# Mutating a minibinder against an Acinetobacter Imm45 family immunity protein

Target, the Imm45 family immunity protein: MNWSKLVDNPNIRIQRGMLFKFEKKYPFKEEVIMMTCEEGFNPFGLGLISLTGAQAGDNMYTLFPNEATRNGLMSKSLIENWNEWVYPNCNINEVMIHEGLSAHEL

Starting binder: MSLGEEVLDKFDSLSEEQKEYALSNKKIREQLEVVRALEAGDTSGKSPEELDFMKKLAPRDFRMLKDIFDAIAQ

Predicted complex (target, then binder):
Amino acid sequence: MNWSKLVDNPNIRIQRGMLFKFEKKYPFKEEVIMMTCEEGFNPFGLGLISLTGAQAGDNMYTLFPNEATRNGLMSKSLIENWNEWVYPNCNINEVMIHEGLSAHEL
Amino acid sequence: MSLGEEVLDKFDSLSEEQKEYALSNKKIREQLEVVRALEAGDTSGKSPEELDFMKKLAPRDFRMLKDIFDAIAQ
């Protein structure tokens, strides 16, 4: 699995299946991994589903703003707004991104 | 008008069919309950740490609900 810092990747398009990882802080009890997913309310809407911990499988941990996803969400926008859109207790420099899991990595 | 009042006003402006669609979603129901509690100042059953986190997340959660209701209304 090839994780890199989100802040080191400011010019990529965020797509469904991409993963984010960050260290636990309240309310999370373990290291957090989330996956970008489509949401059913808007044609190009994106959000995050939790993959770890007690909230694993909750497909609406957050939804990114419609205005940010309408023409494609660039990672720079996500970096600038991470604490507002995703998780306020996080240091953005500690957030890791991965292009997505494949079956052989499991 | 506060963002919480904006969310509740937008929900109230939905048609009955649109409200029924929104309320069929468990997460939307749960988040509406949070909006109403925070707008009413209802802190019962919450530790100080929980309340602090709920308040920090409120802008995110309220904006998310408003976007959902805007989409449903289209």

All structures and binding effects described here were computed, and none was measured experimentally.

## Round 1: I28L/F53Y/R63Q

The combination I28L/F53Y/R63Q was predicted to weaken the interaction greatly, so the starting binder remained the template for further mutation. In that template, Phe53 lay against the target's Tyr26, Pro27, Tyr87, Pro88 and Asn89. Binder Ile28 touched target Phe41, while binder Arg63 hydrogen-bonded to the backbone of target Leu63 and rested on Pro65. The variant could not be placed reliably, leaving the responsible mutation unidentified.

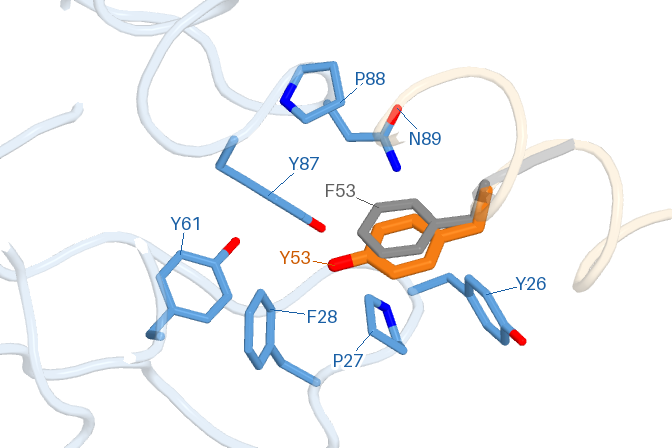
F53Y near target Tyr26, Pro27, Tyr87 and Pro88, with the old side chain gray, the new one orange and target residues blue. The close-ups each come from a single predicted structure, whose polar contacts are dashed; the text goes by what most predictions agree on, which may be fewer bonds.

## Round 2: S13G/F62E/D67E

For S13G/F62E/D67E, the model expected binding to rise, and this variant became the template. Binder positions 13 and 62 made no lasting target contact. On helix 4, Glu67 preserved the packing and backbone hydrogen bond that Asp67 had made with target Asn66, and also reached Pro65. Its extra methylene may have helped, although the mutations were not tested separately.

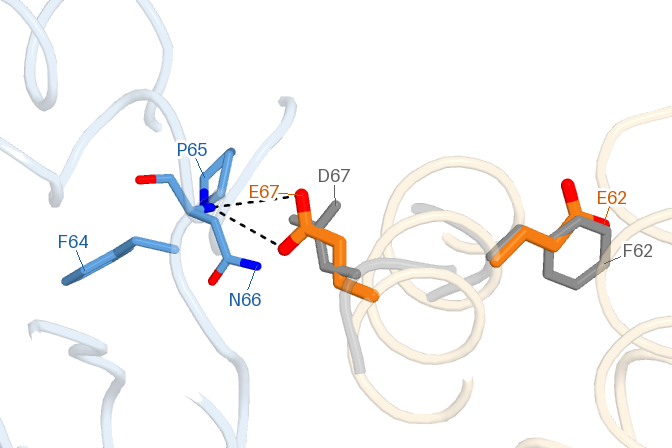
D67E and F62E, shown with target Phe64, Pro65 and Asn66.

## Round 3: N25D/A71R

The verdict on N25D/A71R was an impaired binder by prediction, and the template stood. In a binder loop, Asp25 hydrogen-bonded to target Asn59, which Asn25 had only grazed. Arg71 kept the contact of Ala71 with target Phe41, bonded to its backbone and reached Pro43. Meanwhile, binder Arg60 lost its hydrogen bond to the target's Tyr61 side chain and its packing on Val86. New hydrogen bonds did not guarantee a better design.

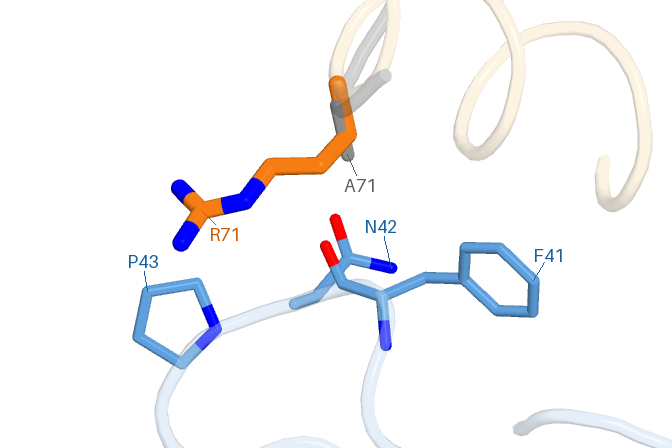
A71R beside target Phe41, Asn42 and Pro43.

## Round 4: R60M/E67M

R60M/E67M was predicted to weaken the interaction severely and was discarded. In the template, Arg60 on helix 4 hydrogen-bonded to the target's Tyr61 side chain and the backbones of Tyr61 and Val86, also lying against Thr62 and Trp85. Methionine cannot reproduce such bonding, nor that of binder Glu67 with target Asn66. Either loss could explain why no credible complex emerged.

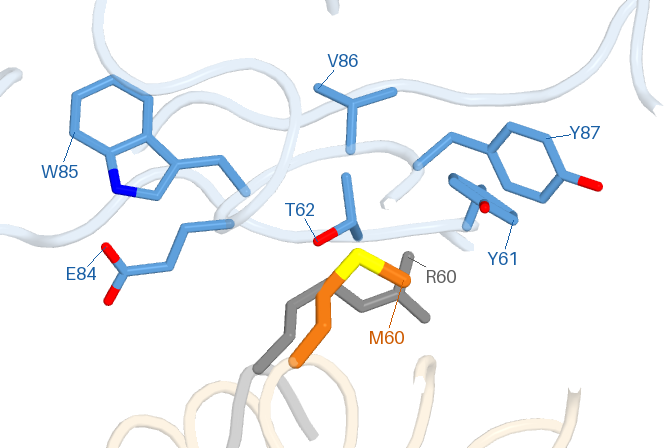
R60M among target Tyr61, Thr62, Trp85 and Val86.

## Round 5: I28R/R60N/I68D

With I28R/R60N/I68D, binding was expected to fall steeply, and the template was kept. Binder Ile28 and Ile68 had both touched target Phe41, with Ile68 also meeting Leu63. Charged replacements probably suited this hydrophobic patch poorly, and asparagine lacked the reach of binder Arg60. The model found no dependable binding arrangement.

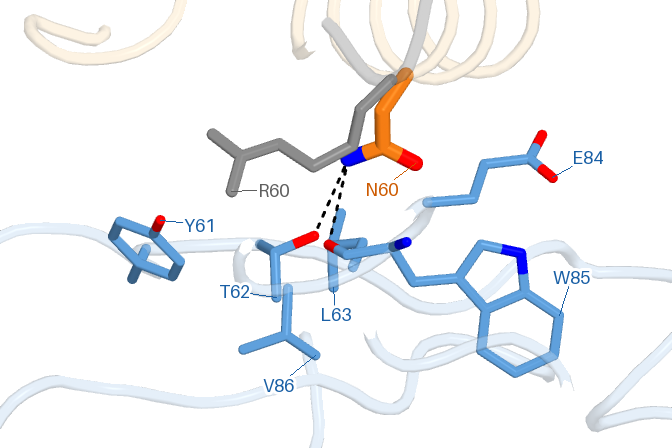
R60N near target Tyr61, Thr62, Trp85 and Val86.

## Round 6: N25S/K26R/I68V

N25S/K26R/I68V was judged a poorer binder in the model and was set aside. Binder Lys26, on helix 3, had formed a salt bridge with target Asp58, whereas Arg26 made only glancing contact despite its matching charge. The smaller Val68 held target Phe41 but lost Leu63, and Ser25 merely brushed target Met60. Binder Tyr21 gained packing on target Phe41, evidently too little to compensate.

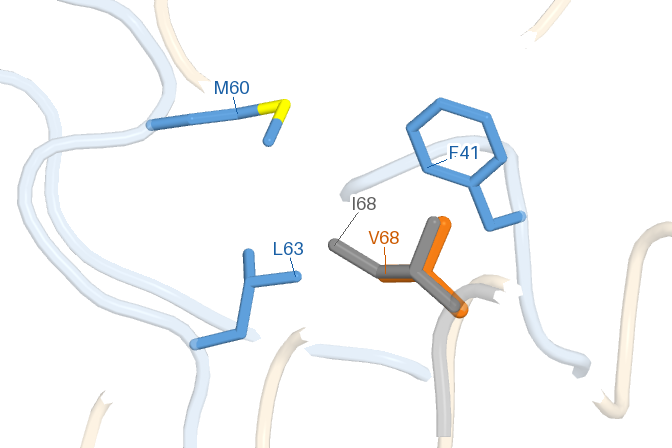
I68V with target Phe41, Met60 and Leu63.

## Round 7: K26Q/E49R

K26Q/E49R was predicted to weaken the interaction and was not carried forward. Neutral Gln26 gave up the salt bridge to target Asp58. On helix 4, Arg49 touched target Tyr26 as Glu49 had and added a hydrogen bond to the backbone of target Lys25, but binder Phe53 lost contact with target Pro27. Together with round 6, this suggested that the lysine's salt bridge was useful.

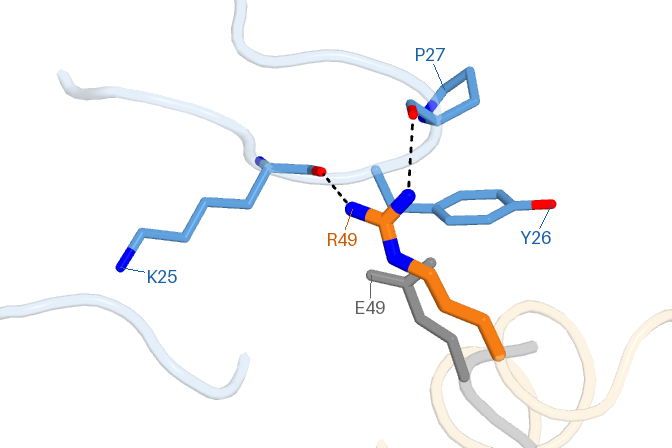
E49R alongside target Lys25, Tyr26 and Pro27.

## Round 8: R60I/E67Q

For R60I/E67Q, the model expected binding to drop sharply, leaving the template unchanged. Ile60 touched target Glu84 and Trp85 but lost the arginine's hydrogen bonds and its contact with Thr62. Gln67 retained the glutamate's contacts and added a bond to the backbone of target Phe64. Elsewhere, binder Phe53 left target Pro88, and binder Glu30 approached the similarly charged target Asp58. Losing Arg60 seemed the likelier cause.

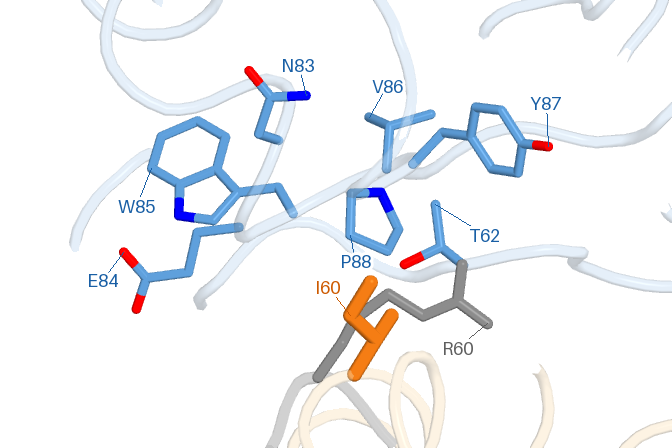
R60I near target Thr62, Glu84, Trp85 and Val86.

## Round 9: Y21A/R60V

The computed verdict on Y21A/R60V was a badly impaired binder, which was rejected. No trustworthy complex was obtained. Tyr21, on binder helix 2, had only skimmed target Phe41, so suspicion fell mainly on Val60, a short, branched residue unable to span the target surface from Tyr61 to Val86.

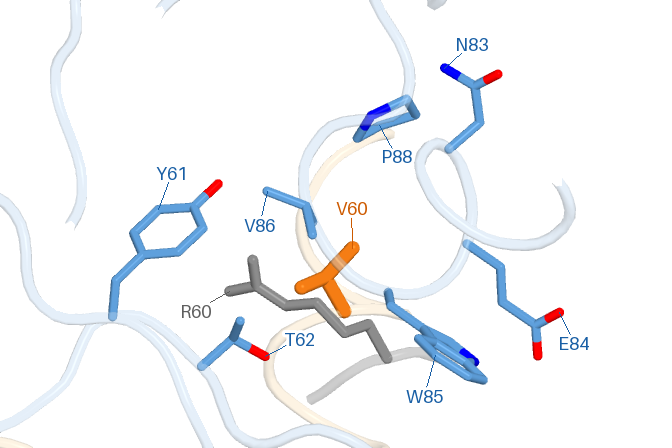
R60V with target Tyr61, Thr62, Trp85 and Val86.

## Round 10: F53H/R60K

F53H/R60K was predicted to weaken the interaction drastically, and the template stayed. The variant's position on the target was unresolved. Histidine offered a smaller, more polar ring to the target's tyrosines and prolines, while lysine kept the charge of Arg60 without its flat guanidinium group. Even these related side chains were apparently inadequate in combination.

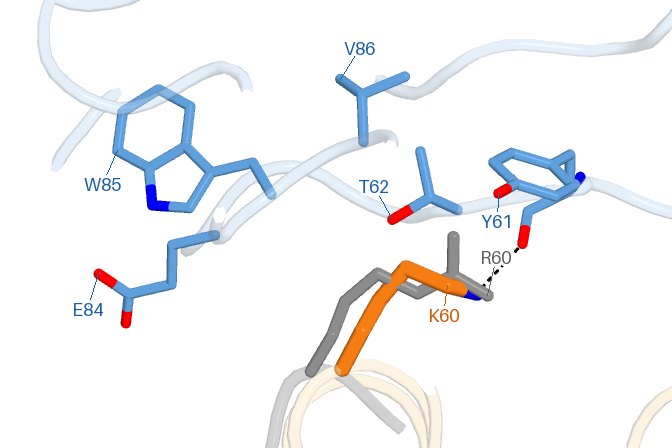
R60K near target Tyr61, Thr62, Glu84 and Trp85.

## Round 11: F53P/L57I

With F53P/L57I, expected binding fell a long way, and the pair was dropped. Binder Phe53 and Leu57, one helical turn apart, had both contacted target Pro88. Proline removed the aromatic ring and may have distorted helix 4, while isoleucine altered the neighboring shape. The model could not settle on a complex.

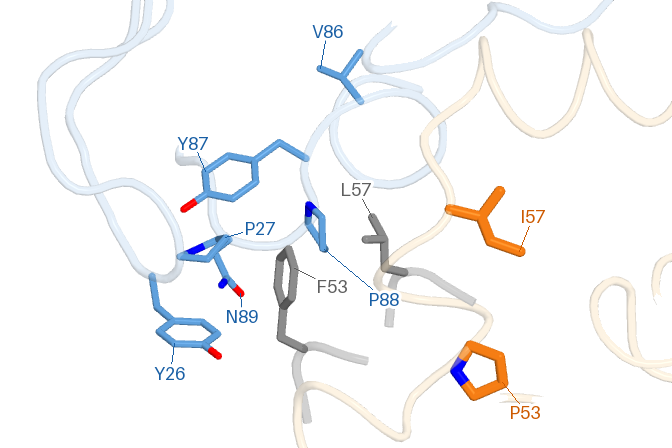
F53P/L57I laid onto the template's pose, near target Tyr26, Pro27, Tyr87 and Pro88.

## Round 12: L3K/A40S

L3K/A40S earned the verdict of an improved binder in the model and became the template. Neither position, on binder helices 1 and 3 respectively, touched the target consistently before or after. Binder Arg60 even lost its hydrogen bond to the target's Tyr61 side chain and its contacts with Val86, suggesting that these were dispensable. The contacts did not explain the gain.

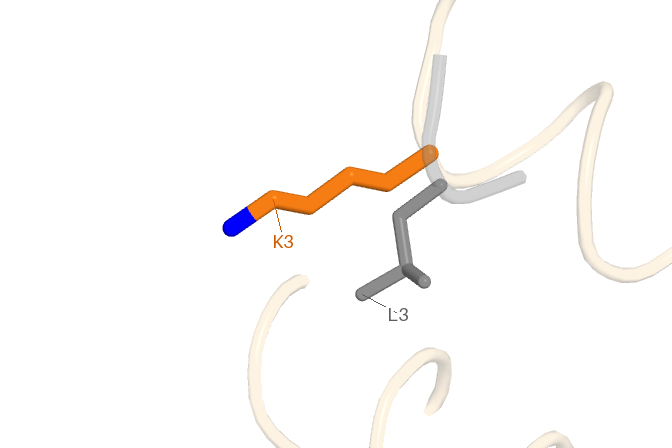
L3K, with no target residue close enough to be drawn.

## Round 13: I28L/F53R

I28L/F53R was predicted to weaken the interaction greatly and was not adopted. Arginine put a flexible, charged chain where binder Phe53 had met the rings of target Tyr26, Pro27, Tyr87 and Pro88, plausibly a poor match. As in round 1, no reliable complex emerged, and I28L, at a position that had touched target Phe41, could have contributed.

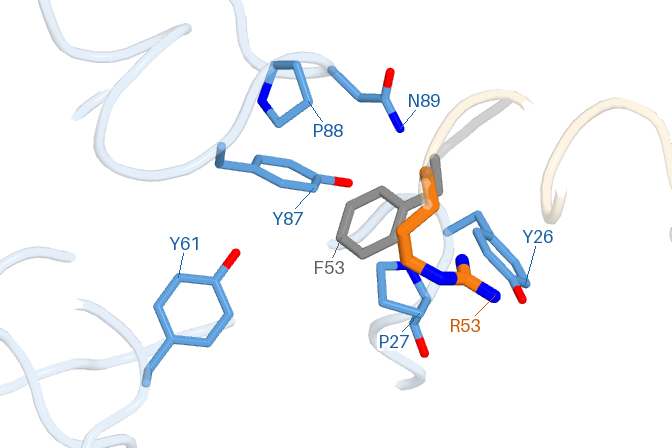
F53R laid onto the template's pose, near target Tyr26, Pro27, Tyr87 and Pro88.

## Round 14: E5Q/A37I

For E5Q/A37I, the model expected binding to rise, making this the new template. The mutations removed a negative charge from binder helix 1 and enlarged a side chain on helix 3, but neither site had persistent target contact. Binder Glu50 stopped touching target Tyr26. The interface offered no clear reason for the improvement.

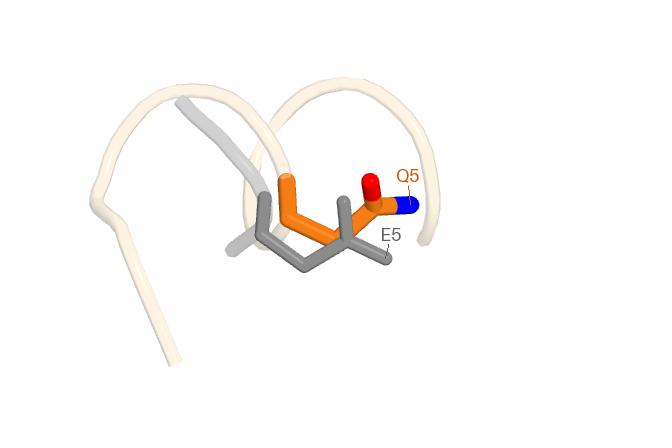
E5Q, with no target residue near enough to appear.

## Round 15: N25M/E67D

N25M/E67D was rated a far poorer binder by prediction, so the template was retained. Binder Met25 settled against target Phe41, which Asn25 had only grazed. The shorter Asp67 still touched target Asn66 but lost the backbone hydrogen bond and lay near the target's own Glu67. Charge repulsion may have contributed, consistent with round 2, although Met25 could not be excluded.

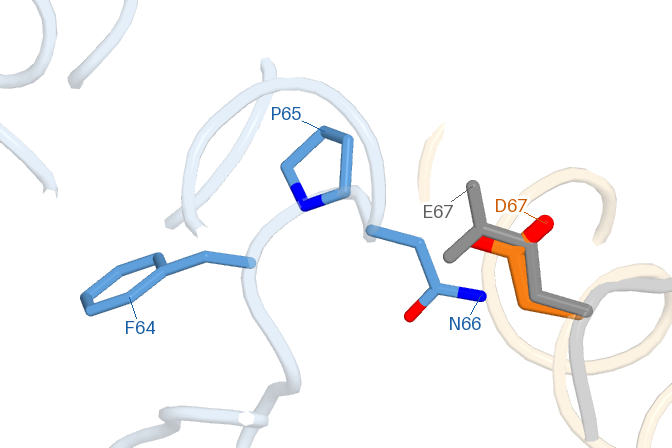
E67D beside target Phe64, Pro65 and Asn66.

## Round 16: I68P/I72V

I68P/I72V was predicted to weaken the interaction severely and was discarded. Both binder isoleucines had covered target Phe41, and Ile68 had also contacted Leu63. Smaller side chains probably reduced this coverage, and proline may have disrupted helix 4. No convincing complex was found.

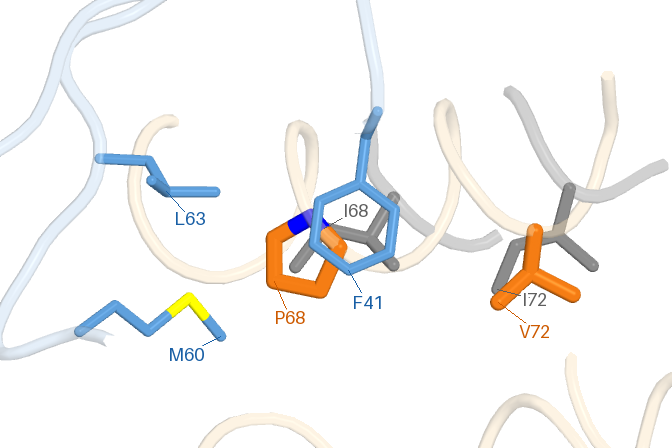
I68P/I72V laid onto the template's pose, with target Phe41, Met60 and Leu63.

## What the target wants from a binder

The best design came from round 14 and carried L3K/E5Q/S13G/A37I/A40S/F62E/D67E. It was predicted to bind far better than the starting binder, with a confidently modelled interface.

Final binder: MSKGQEVLDKFDGLSEEQKEYALSNKKIREQLEVVRILESGDTSGKSPEELDFMKKLAPRDERMLKEIFDAIAQ

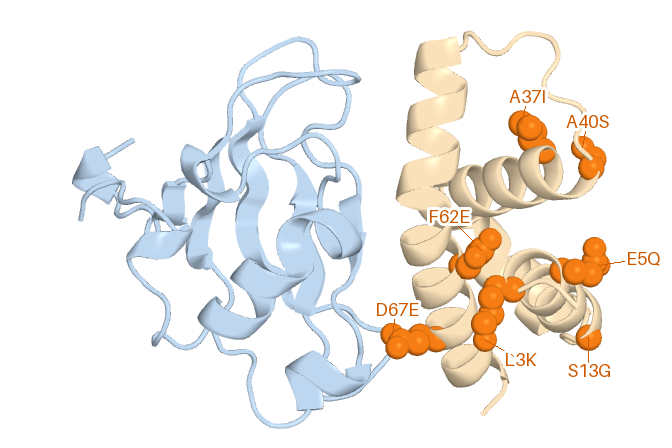
The final complex, with the target pale blue, the binder pale orange and side chains that differ from the start as orange spheres.

The predictions favored an intact helix 4 with hydrophobic contacts toward both ends. At one end, binder Phe53 met the target's tyrosines and prolines, while Leu57 and Lys56 lay against target Pro88, the lysine also bonding to Asn89. At the other, binder Ile68, Ala71 and Ile72 covered target Phe41, with binder Met64 nearby against target Met60, Thr62 and Leu63.

Between these patches, the model preferred arginine at binder position 60, finally resting on target Thr62 and Trp85. Binder Arg63 and Glu67 hydrogen-bonded to the target backbone at Leu63 and Asn66, respectively, with glutamate apparently preferable to aspartate. On helix 3, Lys26 paired with target Asp58, and Lys27 bonded to the backbone of target Tyr61.

The predictions argued against replacing binder Phe53, Arg60 or Lys26, shrinking or charging Ile68, and putting proline into helix 4. Because mutations always came in groups, these preferences remained inferences. Apart from D67E, every retained mutation lay outside the interface, so the model favored conserving the contact face while varying the positions beyond it.